Designing an antibody against a DUF6894 protein from Methylobacterium

The surface we are covering belongs to a DUF6894 domain-containing protein from Methylobacterium. It takes in a helical stretch, neighbouring strands and a loop, and it mixes hydrophobic side chains with polar and charged ones.

The target sequence: MLRYFFDVHDSGPQFDDTGTELAGPDEAYAKAKSLLPDIASELIPTGGDQRMFMVLVRDENGHAVYSATLAFAGQRLQR

The starting antibody Fv: VH: QVQLVESGAEVKKPGSSVKVSCKASGGTSNLHVDSWVRQAPGRGLEWMGRFAYVLDTANYAQNFPGRVTITADKSTSTVYMELRSLTSDDTAVYYCARLDLVTGRDVWGQGTMVTVSS VL: AIRMTQSPSTLSASVGDRVTITCRASQTVGNKLAWYQQKPGKAPKLLIYDATSLDSGVPSRFSGSGSGTEFTLTISSLQPDDFATYYCQQRYYGSPWTFGQGTRLEIK

Modelled complex:
């Protein structure tokens, strides 16, 4: 088991100071990908027409090993 | 190992409010989601709402319109549920539960009995 | 809200039996489905998360399957400790996280 840290970037960074024990990097990448829709489903309905969310995965040595980004852009049509 | 400890049992009169607390022993991460779930005697589980720390937002079940507020104090690792305008139908055990968004697993508090009677 | 319907509502079985409990969702919940066991006077205990993943310390006789709208919990060989009420819960994105009505598993 290795410890990975999942930082969330929306309007600014939210650093993960706790970390999570995972079997290895492939599991960490999968968990990062699954976080984005969880975050998006809570924020996009209540926010503005433009949102960008990024999850950055850091290993125990502080090295960034994966990033995943989801972007939303809505546009009001007419008027 | 995370443990959730809820506040003690309460007896309330109709029309009043109750605020139940839930303290986490392992601290609070922005990757946590805390839910409140109640269970009336002999009945099933009823989800009331959640607080998402990464978003600093709460969402509520539709069947408690305007009656429930869920708040959190990250510095004390405590989440609160306030239920207003109590009736006897609100007599139940109130559970808190903490989901870890990374693992997909949760843990539950021991439950708080709230009795609403005249 | 997404309605979760469990069947059967009550199930009588003997030690050693294979039992199956079904949970149906009124719309897709992907794999965002959990199973809980609850004994009288106790908080629910997580058994299965993400439809098929066993929680730590849960015996391997428990298994979950399904995705989308139809899910099953199976106990391959019923033990005395397994007599309890079982709930499914959906945790689909953005939705209120609703429970099934429960299945009471009783000794025959």
């Amino acid at each position: 088991m290795l410890r990975y840290f999942f930082d969330v970037h929306d309007s600014g960074p939210q650093f993960d100071d706790t970390g999570t024990e995972l079997a290895g990097p492939d599991e960490a990448y999968a968990k990062a990908k699954s976080l984005l829709p969880d975050i998006a489903s809570e924020l996009i309905p209540t926010g503005g027409d433009q949102r960008m969310f990024m999850v950055l995965v850091r290993d125990e040595n502080g090295h960034a090993v994966y990033s995943a980004t989801l972007a939303f852009a809505g546009q009001r049509l007419q008027r | 190992q995370v443990q959730l400890v809820e506040s003690g049992a309460e007896v309330k009169k109709p029309g009043s409010s109750v605020k139940v607390s839930c303290k986490a022993s392992g601290g609070t991460s922005n990757l946590h989601v805390d839910s409140w779930v109640r269970q009336a005697p002999g009945r099933g589980l009823e989800w009331m709402g959640r607080f998402a720390y990464v978003l600093d937002t709460a969402n509520y079940a539709q069947n408690f319109p305007g009656r429930v507020t869920i708040t959190a104090d990250k510095s004390t690792s405590t989440v609160y549920m306030e239920l207003r305008s109590l009736t006897s139908d609100d007599t139940a055990v109130y559970y808190c539960a903490r989901l870890d968004l990374v693992t997909g697993r949760d843990v539950w508090g021991q439950g708080t009995m709230v009795t609403v009677s005249s | 809200a997404i309605r979760m319907t469990q069947s059967p509502s009550t199930l009588s079985a003997s030690v050693g039996d294979r039992v199956t409990i079904t949970c149906r969702a009124s719309q897709t919940v992907g794999n965002k489905l959990a199973w809980y066991q609850q004994k009288p006077g106790k908080a629910p205990k997580l058994l299965i998360y993400d439809a098929t993943s066993l929680d730590s310390g849960v015996p391997s006789r428990f298994s979950g399957s399904g995705s989308g709208t139809e899910f099953t919990l199976t106990i391959s060989s019923l033990q005395p400790d397994d007599f309890a009420t079982y709930y499914c819960q959906q945790r689909y994105y953005g939705s209120p996280w609703t429970f099934g009505q429960g299945t009471r598993l009783e000794i025959k």

Antibody residues carry HC for the heavy chain or LC for the light chain, numbered sequentially along each; residues without a prefix are the target's. Every structure and outcome here is computed rather than measured, so real binding may differ. Each round modifies the working design, meaning the best one so far.

1. Do L to I at position 101 and T to K at position 103, both in HC, undermine what the starting design does well? Yes, predicted binding falls sharply. HC L101 rests against L35 and D38, and the HC T103 backbone hydrogen-bonds to K31. The variant has no reliable pose. A lysine near the target's K31 may be repelled, but either replacement could be responsible.

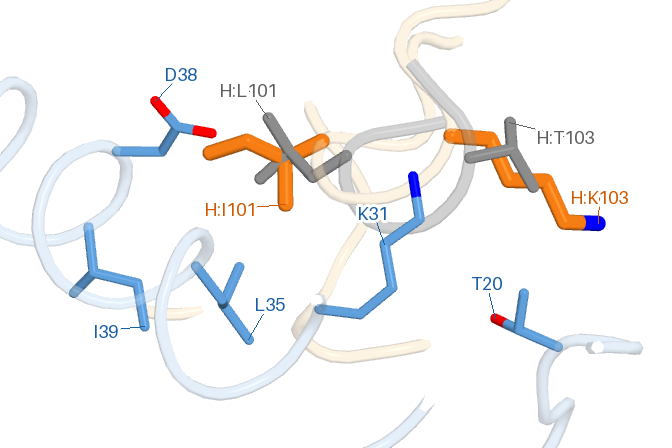
HC L to I at 101 and T to K at 103 near target K31, L35 and D38, with old side chains gray, new ones orange and target residues blue. Dashes in these pictures mark polar contacts in a single prediction; the description keeps to bonds found in a majority of the models.

2. Now take R to E at position 50 and V to L at position 102 in HC: gain, loss, or wash? A large predicted loss. HC R50 forms a salt bridge with E42, while HC V102 nestles against F6, T20 and K31. Reversing the charge plausibly repels E42, and leucine may crowd its neighbours, though the variant cannot be placed well enough to tell.

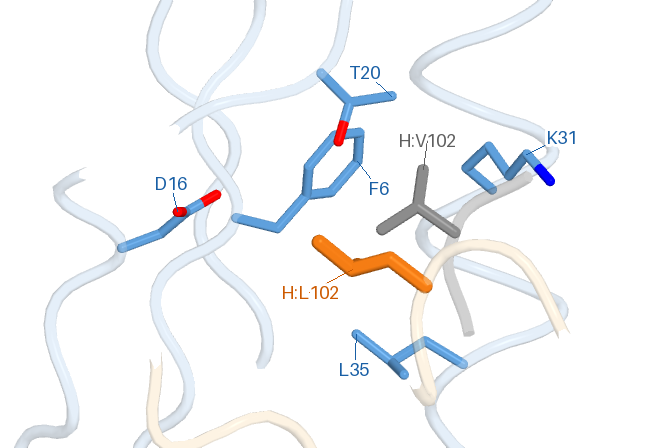
HC V to L at 102, with target F6, T20 and K31.

3. Does V to S at position 54 of HC improve binding? No, it is a large computed regression. This CDR-H2 valine touches V8 and hydrogen-bonds through its backbone to Q14. Serine could offer the same backbone, yet gives no dependable pose, suggesting that the nonpolar side chain matters.

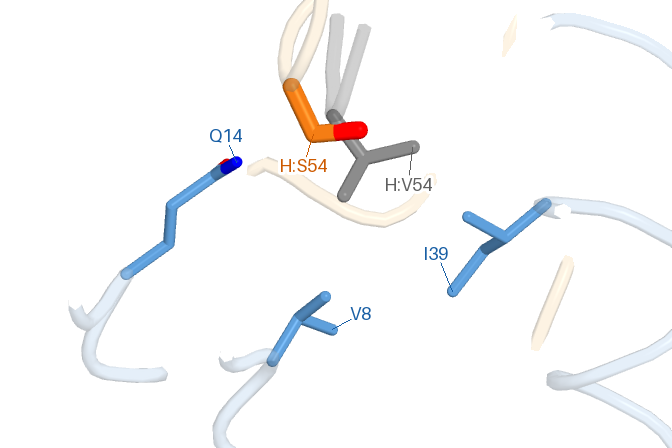
HC V to S at 54, laid onto the earlier pose, with target V8, Q14 and I39.

4. Does Y to H at position 93 of LC undermine the working design? No, it keeps pace in the prediction. The CDR-L3 tyrosine lies against P37 and D38; histidine lies against P37 and S41. One ring seems able to stand in for the other, but without a gain we keep tyrosine.

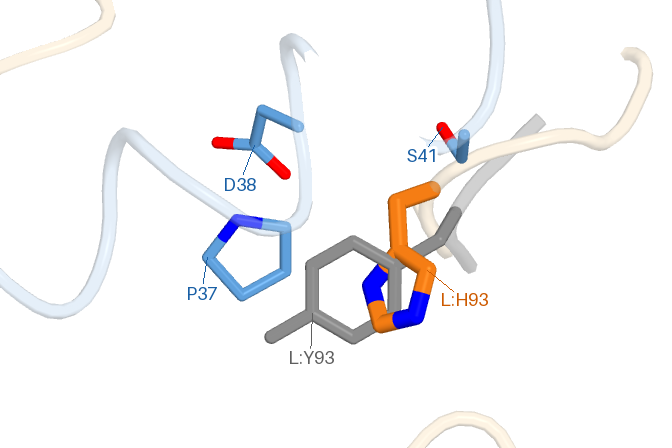
LC Y to H at 93, with target P37, D38 and S41.

5. What about L to I at position 31 of HC with Y to S at position 93 of LC: gain, loss, or wash? A heavy loss, as modelled. HC L31 meets hydrophobic F6 and L35, and LC Y93 covers P37 and D38. No convincing pose remains. Altered branching or the missing ring could each spoil the fit.

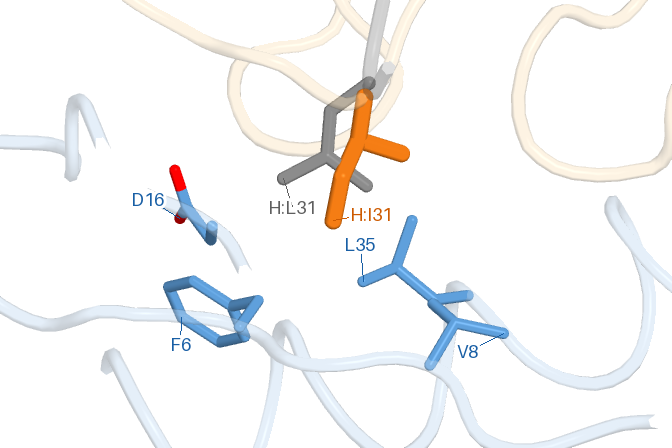
HC L to I at 31, with target F6, V8 and L35.

6. Do N to S at position 30 and Y to P at position 53 of HC make an improvement? No, a predicted regression. HC N30 hydrogen-bonds to Q14, which the shorter serine only brushes. HC position 53 grazes Q14 before and after, and contact with L35 passes from HC L101 to HC V102. The lost bond may matter, as may proline's constraint on the loop.

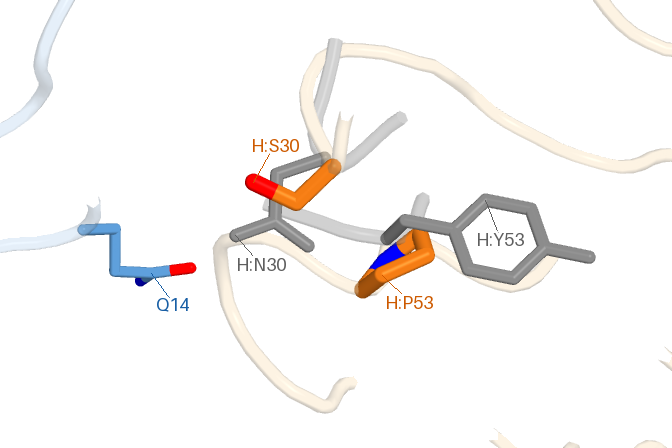
HC N to S at 30 and Y to P at 53, with target Q14.

7. Does Y to W at position 53 of HC set us back? No, expected binding is about level. Neither ring does more than skim Q14, so the extra bulk apparently goes unused. Elsewhere HC A52 meets E42, and HC V102 picks up L35 as HC L31 releases it. Tyrosine stays.

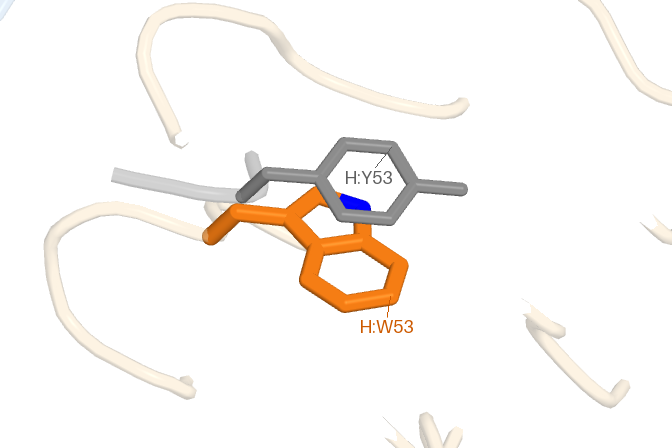
HC Y to W at 53, with no target residue near enough to draw.

8. A quick check on S to H at position 29 and L to D at position 31 of HC: gain, loss, or wash? A steep computed loss. HC S29 scarcely reaches D16 and T18, whereas HC L31 sits against F6 and L35. The variant finds no trustworthy pose. Burying a charge on that hydrophobic patch is a likely cost, although histidine may contribute.

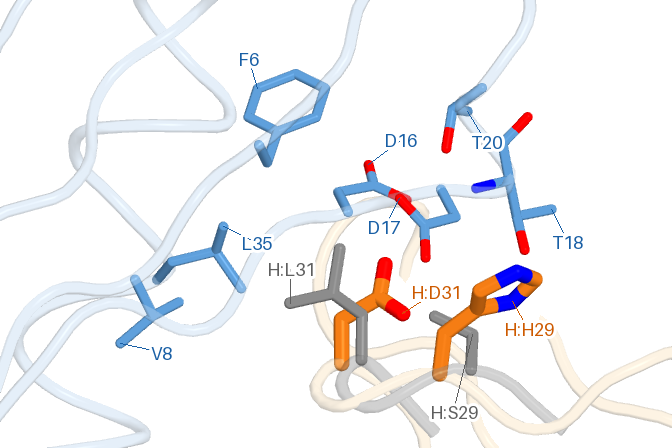
HC S to H at 29 and L to D at 31, laid onto the earlier pose, with target F6, D16, T18 and L35.

9. Is binding improved by S to T at position 29 and N to R at position 30 of HC? No, it is predicted to be far worse. The original pair offers a light touch on D16 and T18 and a hydrogen bond to Q14. Arginine may be too long here, but the new pose is too uncertain for contacts to explain the result.

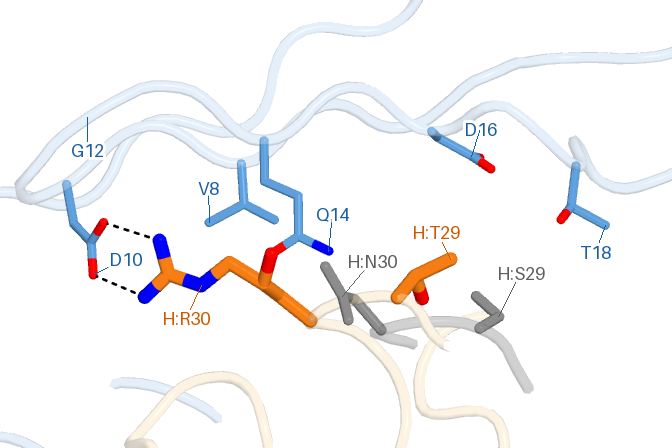
HC S to T at 29 and N to R at 30, with target Q14, D16 and T18.

10. Does L to E at position 101 of HC undermine the working design? Yes, severely, by the prediction. This CDR-H3 leucine leans on L35 and D38, and with glutamate no pose is secure. A carboxylate probably suits neither the hydrophobic neighbour nor the acidic one.

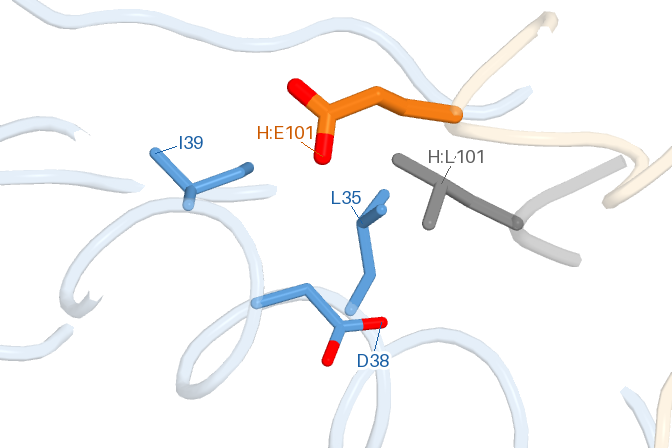
HC L to E at 101, with target L35, D38 and I39.

11. Consider N to F at position 30 of HC with Y to I at position 93 of LC: gain, loss, or wash? A large predicted gain, and this becomes the working design. In CDR-H1, phenylalanine trades the Q14 hydrogen bond for packing across V8, Q14, F15 and D16. LC I93 keeps D38 but leaves P37. Also lost are HC V54 against V8, HC L101 against D38, and the HC V102 backbone bond to K31. The ring's broad coverage plausibly outweighs these losses, though neither replacement is tested alone.

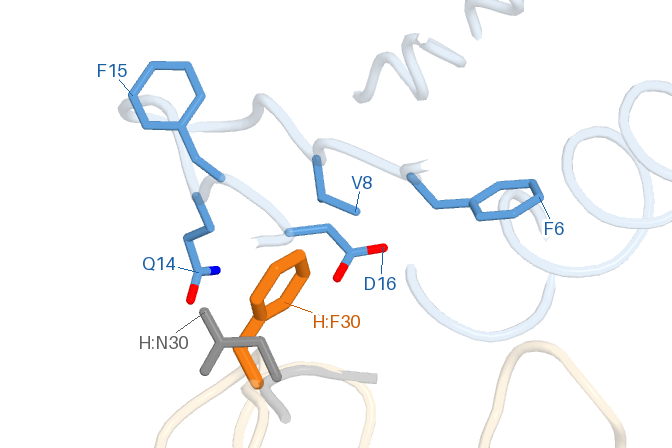
HC N to F at 30, with target V8, Q14, F15 and D16.

12. Does A to N at position 52 of HC improve on that? Yes, a computed improvement, which we carry forward. Alanine has no steady contact, while asparagine reaches E42 with a hydrogen bond, a likely source of the gain. HC L31 shifts from L35 to F6, HC L55 adds I39, and HC V102 regains its backbone bond to K31.

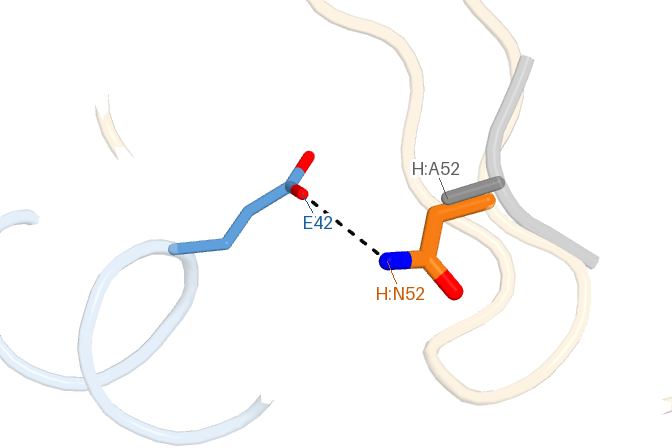
HC A to N at 52, with target E42.

13. Do F to S at position 30 and L to I at position 101 of HC undermine what we have? Yes, modelled binding drops a long way. HC F30 spans V8 and the loop from Q14 to D16, while HC L101 now only grazes L35. The variant has no settled pose. Losing the ring looks costly, but this isoleucine also appears in the first round's loss and may share the blame.

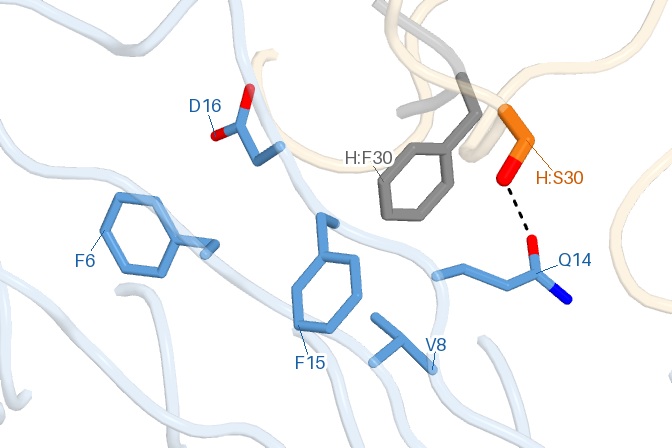
HC F to S at 30, with target V8, Q14, F15 and D16.

14. How about L to V at position 55 of HC with I to Y at position 93 of LC: gain, loss, or wash? A predicted gain, and both are kept. Valine holds leucine's contacts with I39, E42 and L43, and the restored tyrosine recovers P37 alongside D38. HC L31 regains L35, and HC V54 regains V8. HC N59 takes over from HC N52 in hydrogen-bonding to E42, while LC K32 loses its salt bridge to D38. Better overall packing may explain the gain, which we cannot assign to either replacement.

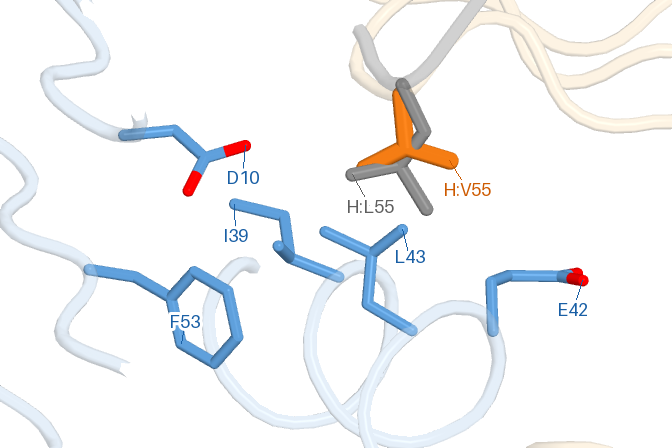
HC L to V at 55, with target I39, E42 and L43.

15. Do F to S at position 30 and L to D at position 101 of HC improve binding? No, a large regression is predicted. The pose shifts. Serine gives up the ring's contacts, touching T18 and G19 and hydrogen-bonding to D16, G19 and T20. Aspartate exchanges packing against L35 and D38 for a salt bridge and backbone bond to K31, but sits near the like charge of D38. HC V54 loses V8 and Q14. The new polar bonds apparently cannot repay the lost packing.

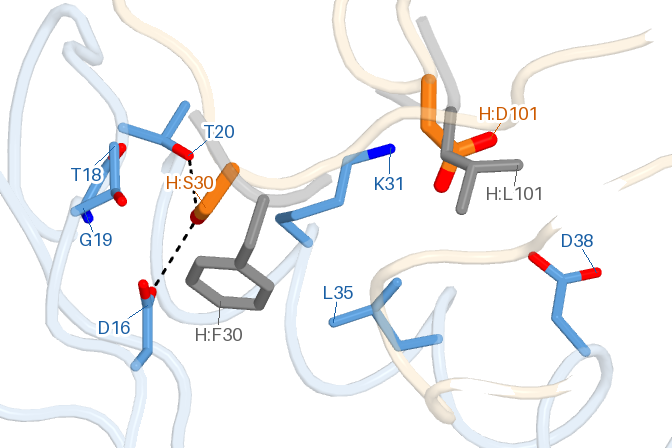
HC F to S at 30 and L to D at 101, with the old binder laid onto the new pose beside target D16, T20, K31 and D38.

The best design comes from round 14, with a confidently modelled interface and far better predicted binding than the start. It carries N to F at position 30, A to N at position 52 and L to V at position 55, all in HC.

Its sequence: VH: QVQLVESGAEVKKPGSSVKVSCKASGGTSFLHVDSWVRQAPGRGLEWMGRFNYVVDTANYAQNFPGRVTITADKSTSTVYMELRSLTSDDTAVYYCARLDLVTGRDVWGQGTMVTVSS VL: AIRMTQSPSTLSASVGDRVTITCRASQTVGNKLAWYQQKPGKAPKLLIYDATSLDSGVPSRFSGSGSGTEFTLTISSLQPDDFATYYCQQRYYGSPWTFGQGTRLEIK

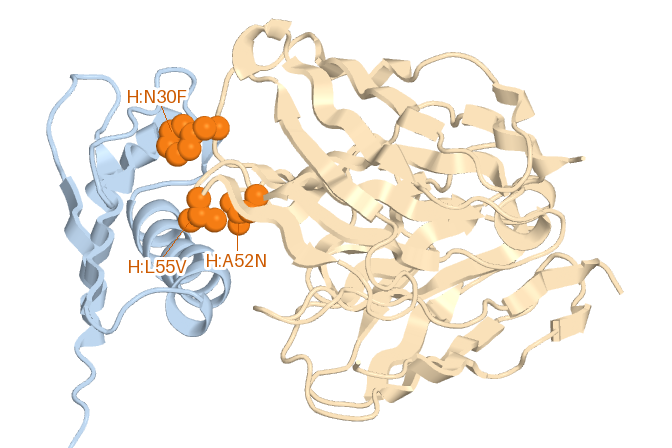
The final complex, with the target pale blue, the binder pale orange and side chains that differ from the start as orange spheres.

So what does this target want? The predictions favor broad nonpolar coverage: an aromatic ring at HC 30 over V8 and the Q14 to D16 loop, leucines at HC 31 and 101 around L35, and compact valines at HC 54, 55 and 102, reaching V8, I39 and F6 respectively. Several of these preferences rest only on paired replacements. At E42, the favored design supplies a positive charge from HC R50 and a hydrogen bond from HC N59, with asparagine also preferred to alanine at HC 52. On the helix, LC 93 accepts tyrosine or histidine against P37, and the LC G94 backbone bonds to S41.

The predictions disfavor serine at HC 54 and glutamate at HC 101, each tested alone. With less certainty, they also argue against acids at HC 31 or 50, and against trading the ring at HC 30 for a small polar side chain, even one that makes new hydrogen bonds.